The binder, a nanobody, covers a long loop and the adjoining strands of a DUF1883 domain-containing protein from Achromobacter sp. AONIH1. This surface is rich in glycine, tyrosine and arginine.

Target: MDFLHKREYLHEGDVVVVDCSHRCNIWVTNDTNFSNYKNGRQYRGYGGGYTQLPARIPIPSTGYWNITLDLGGGSANIRHSIQILKA

Starting binder: QVQLQESGGGLVQAGGSLRLSCAASGSISSLRPMGWYRQAPGKEREFVAGISYGGGTNYADSVKGRFTISRDNAKNTVYLQMNSLKPEDTAVYYCAVFKERELMGGPIAPSEVDYWGQGTQVTVSS

Numbering is sequential along each chain. In the binder's CDR2, Thr57 hydrogen-bonds to the backbone of target Gly49. Its CDR3 lies along target Gln42 to Tyr46, with Glu102 packed against the loop and Glu112 forming a salt bridge to target Arg44.

All structures and binding effects here are computed, with nothing measured. Each mutant is built on and compared with the template, the best design so far.

## Mutant 1

Aspartate in place of binder Gly56: predicted binding is sharply down against the template. This CDR2 glycine grazes target Gly47 to Tyr50, and the mutant has no reliable pose. A charged group may fit poorly so near the target's backbone.

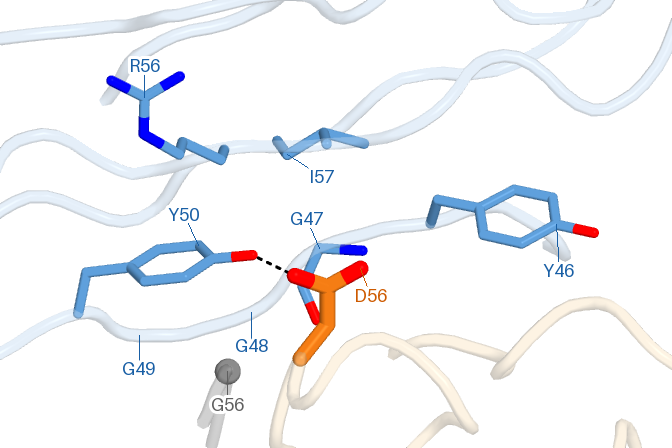
Aspartate replacing Gly56 near target Gly47 to Tyr50, with the old side chain gray, the new one orange and target residues blue. In every panel, a dashed line is a polar contact in that particular model; the text follows the consensus of the predictions, so the two can differ.

## Mutant 2

Per the model, glutamine in place of binder Gly56 severely impairs recognition. Glutamine is neutral, yet the binder again cannot be placed with confidence, so charge alone seems an insufficient explanation.

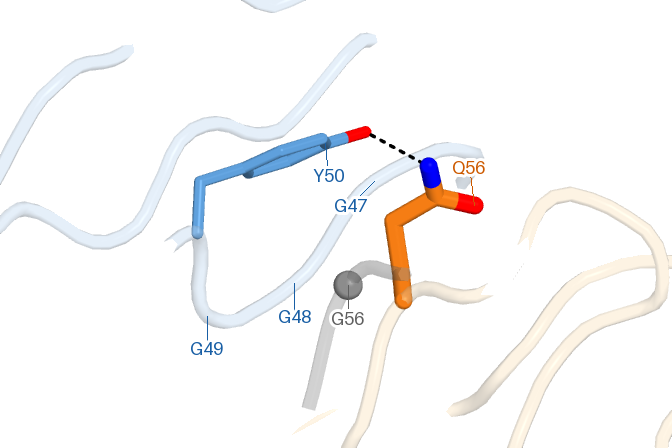
Glutamine replacing Gly56 beside target Gly47 to Tyr50.

## Mutant 3

Carrying serine in place of Gly56, the binder is predicted to be far weaker than the template. Even this small side chain leaves the pose uncertain. The position may lack room, or need a backbone shape that glycine adopts most easily.

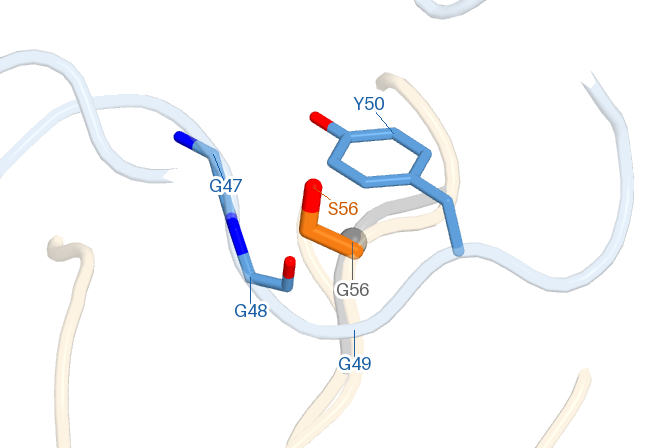
Serine replacing Gly56, overlaid on the template's pose beside target Gly47 to Tyr50.

## Mutant 4

With glutamate in place of binder Leu103 and phenylalanine in place of Gly105, the computed bond with the target is much weaker. In the template, these CDR3 residues pair their backbones with target Gly45 and Tyr43 respectively, and Leu103 rests against target Trp27. No dependable pose emerges, and either mutation could be responsible.

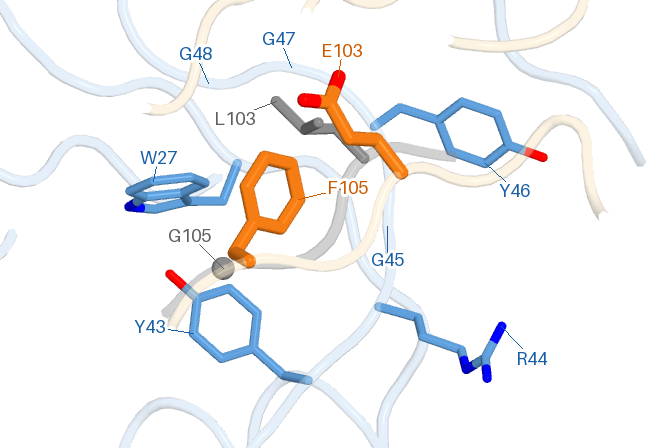
Glutamate at 103 and phenylalanine at 105 near target Trp27 and Tyr43 to Gly48.

## Mutant 5

Swapping in methionine for binder Leu103 is expected to weaken binding. The contacts with target Trp27 and Gly45 persist, but binder Met104 and Pro107 both lose hold of target Gln42. The unbranched side chain may seat CDR3 a little differently.

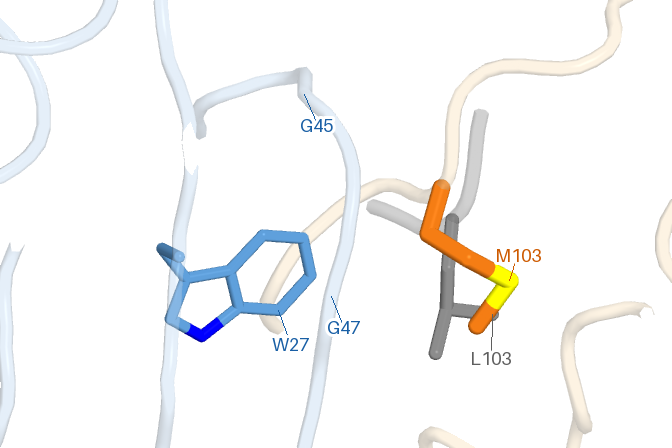
Methionine replacing Leu103 beside target Trp27, Gly45 and Gly47.

## Mutant 6

Proline in place of binder Gly55: predicted binding is about level with the template. Both residues only brush target Gly49 and Tyr50, and this spot apparently tolerates a rigid ring. The backbone of binder Gly105 gains a hydrogen bond to target Gln42, but the mutation is not kept.

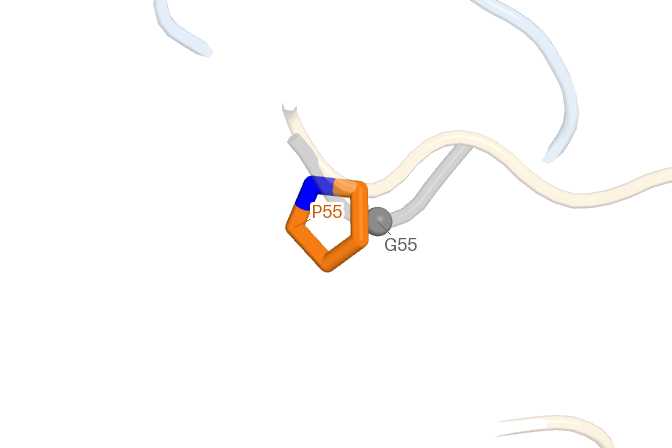
Proline replacing Gly55, with no target residue near enough to draw.

## Mutant 7

Per the model, threonine in place of binder Gly56 greatly impairs recognition. Glycine's light contact with the target gives way to an unresolved pose. Where serine seems not to fit, a branched side chain plausibly meets the same obstacle.

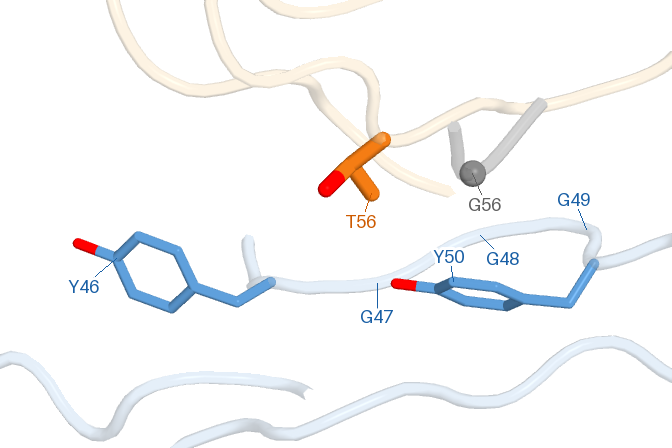
Threonine replacing Gly56 near target Tyr46 to Tyr50.

## Mutant 8

Carrying leucine in place of both Ser52 and Gly55, the binder is predicted to be weaker. In CDR2, Ser52 only skims target Gly47, whereas Leu52 packs against Tyr46 and Gly47. Position 55 stays peripheral. The added contact does not explain the decline, and the two mutations cannot be separated.

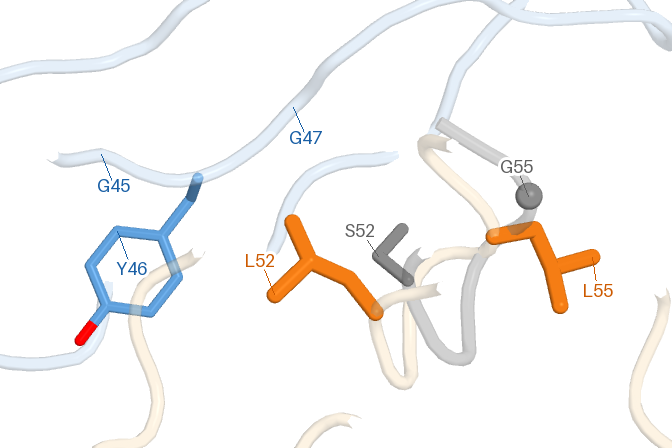
Leucines at 52 and 55, shown with target Gly45 to Gly47.

## Mutant 9

With tyrosine in place of binder Leu103, the modelled bond with the target is far weaker. Tyrosine keeps the packing on target Trp27 and the backbone bond to Gly45, so the contacts do not explain the drop. Leucine's compact shape may simply fit better.

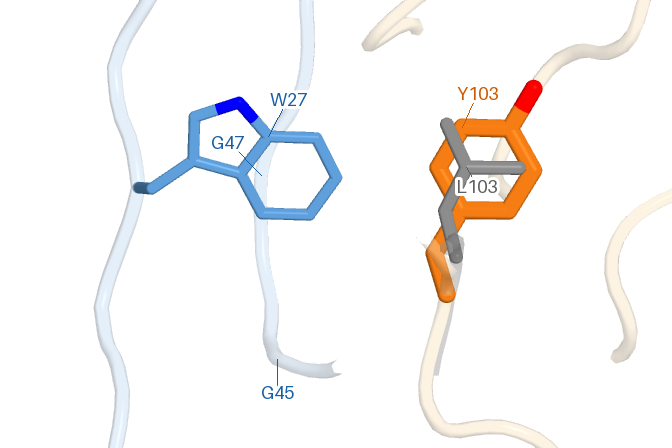
Tyrosine replacing Leu103 beside target Trp27, Gly45 and Gly47.

## Mutant 10

Swapping in lysine for binder Ser52 is expected to leave a much weaker binder. Serine sits lightly by target Gly47, while lysine yields no trustworthy pose. Together with the leucine mutant, this suggests that larger side chains are unwelcome here.

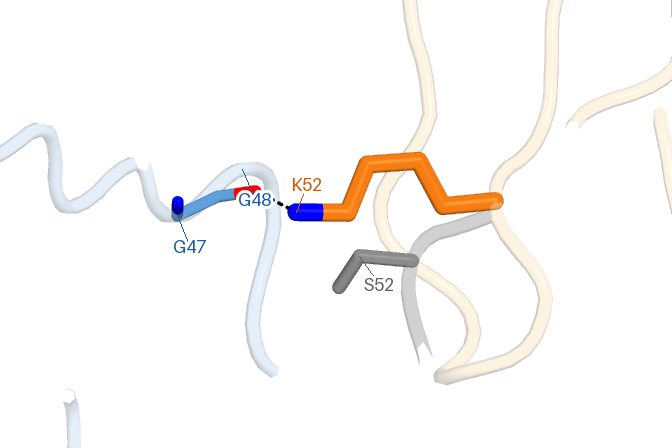
Lysine replacing Ser52 near target Gly47 and Gly48.

## Mutant 11

Threonine in place of binder Gly56 and tyrosine in place of Glu112: predicted binding is steeply down, and the pose is uncertain. Tyrosine cannot make glutamate's salt bridge to target Arg44. However, Thr56 alone already causes a large drop, so the cost at 112 is unknown.

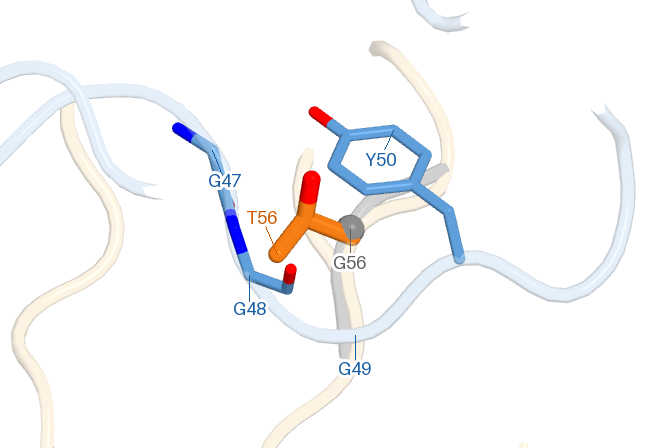
Threonine replacing Gly56, overlaid on the template's pose near target Gly47 to Tyr50.

## Mutant 12

Per the model, tyrosine in place of binder Gly55 with valine in place of Gly56 badly impairs recognition. Both glycines lie lightly against target Gly49 and Tyr50, and the mutant finds no convincing placement. Earlier results make valine the likelier cause, though it is not tested alone.

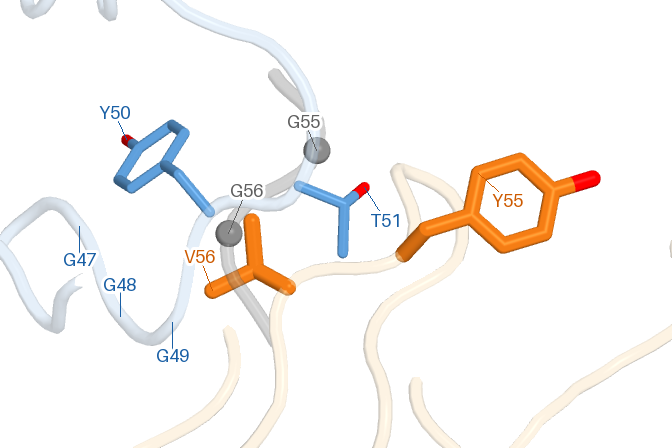
Tyrosine at 55 and valine at 56 near target Gly47 to Thr51.

## Mutant 13

Carrying asparagine in place of Gly54 and arginine in place of Gly55, the binder is predicted to be stronger than the template. Gly54 hardly reaches target Tyr50, but the backbones of Asn54 and binder Gly56 now both hydrogen-bond to it. Arg55 stays marginal, and binder Pro107 loses its bond to target Gln42.

The pair may settle CDR2 against Tyr50, although neither mutation can be credited alone. Both enter the template.

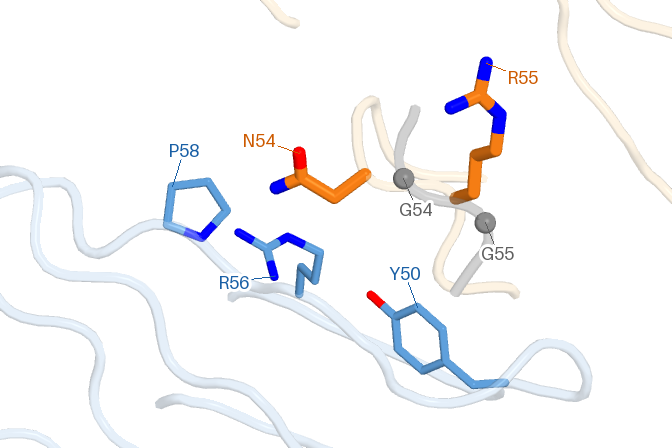
Asparagine at 54 and arginine at 55 near target Tyr50, Arg56 and Pro58.

## Mutant 14

With arginine in place of binder Leu103, the computed bond with the target is much weaker than in the new template. No reliable pose remains. A long, charged side chain is probably a poor substitute for leucine's nonpolar fit against target Trp27.

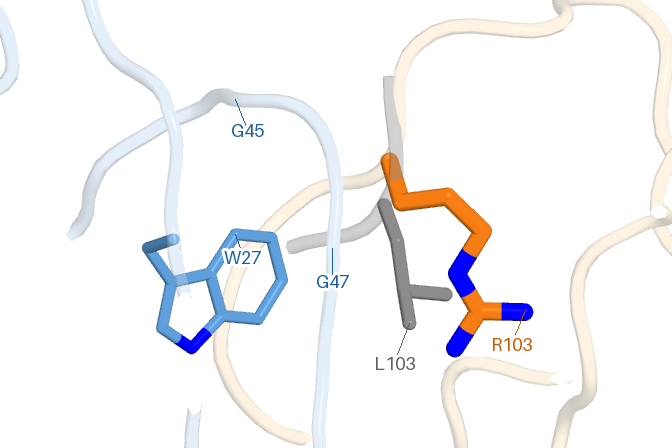
Arginine replacing Leu103 beside target Trp27, Gly45 and Gly47.

## Mutant 15

Swapping in glutamate for binder Arg101 is expected to strengthen binding. Both side chains only graze target Tyr46 from CDR3, so direct contacts do not explain the gain. Negative charge may better suit a surface bearing several arginines. Glu101 joins the template.

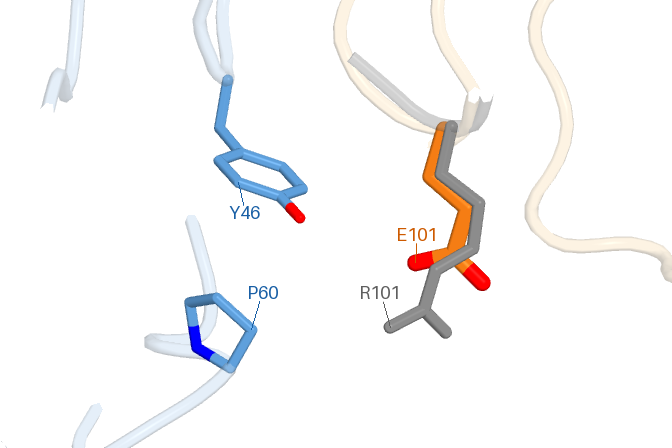
Glutamate replacing Arg101 near target Tyr46 and Pro60.

## Mutant 16

Leucine in place of binder Met104: predicted binding is down against the template. Both residues pack on target Gln42 and Arg44, leaving no clear cause in the contacts. Flexible methionine may lie more comfortably along those long side chains.

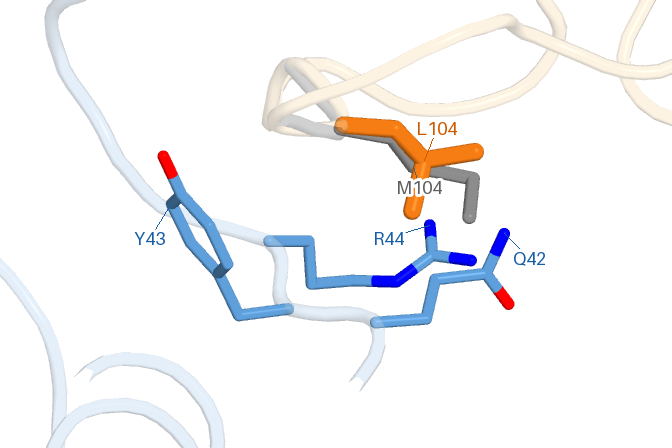
Leucine replacing Met104 beside target Gln42, Tyr43 and Arg44.

## Mutant 17

Per the model, serine in place of binder Gly105 enhances recognition. Serine keeps glycine's backbone pairing with target Tyr43, packs against that residue and bonds to its backbone through the hydroxyl. The backbones of Ser105 and binder Pro107 also gain hydrogen bonds to target Gln42. A small polar side chain seems well suited to this exposed backbone, and the mutation is kept.

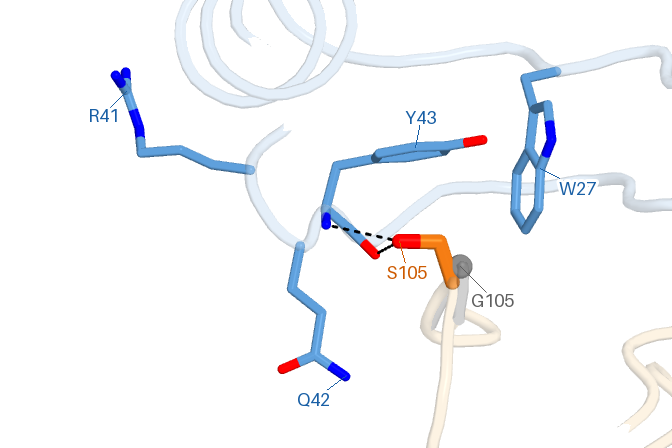
Serine replacing Gly105 near target Trp27 and Arg41 to Tyr43.

## The resulting design

The best design overall carries Asn54, Arg55, Glu101 and Ser105. It is predicted to bind far better than the starting nanobody, with a confidently modelled interface in which the Asn54 side chain also bonds to target Tyr50.

Final binder: QVQLQESGGGLVQAGGSLRLSCAASGSISSLRPMGWYRQAPGKEREFVAGISYNRGTNYADSVKGRFTISRDNAKNTVYLQMNSLKPEDTAVYYCAVFKEEELMSGPIAPSEVDYWGQGTQVTVSS

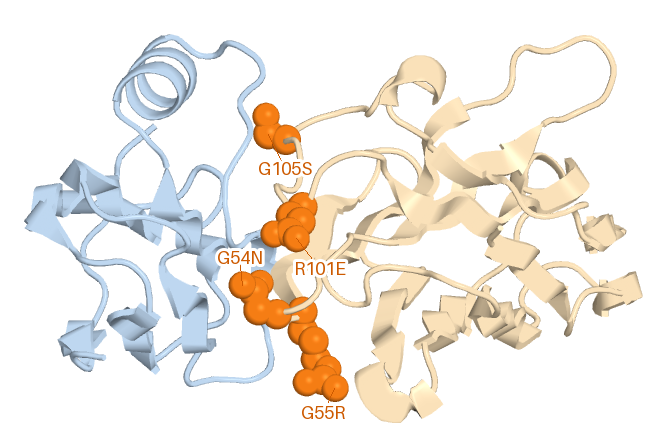
The final complex, with the target pale blue, the binder pale orange and the changed side chains as orange spheres.

## What this target wants

The predictions favor a binder that pairs with the target's backbone, through Thr57 at target Gly49, Leu103 at Gly45 and Ser105 at Tyr43. Binder Glu102 and Glu112 supply packing and a salt bridge at target Arg44, though neither is varied alone.

In CDR3, they favor leucine at 103 against target Trp27, flexible methionine at 104, small polar serine at 105 and glutamate over arginine at 101. In CDR2, they favor glycine at 56, a small residue at 52, and Asn54 with Arg55 beside target Tyr50.

The changes to avoid, by these predictions, are a side chain at 56, bulk at 52, and longer, aromatic or charged replacements for Leu103.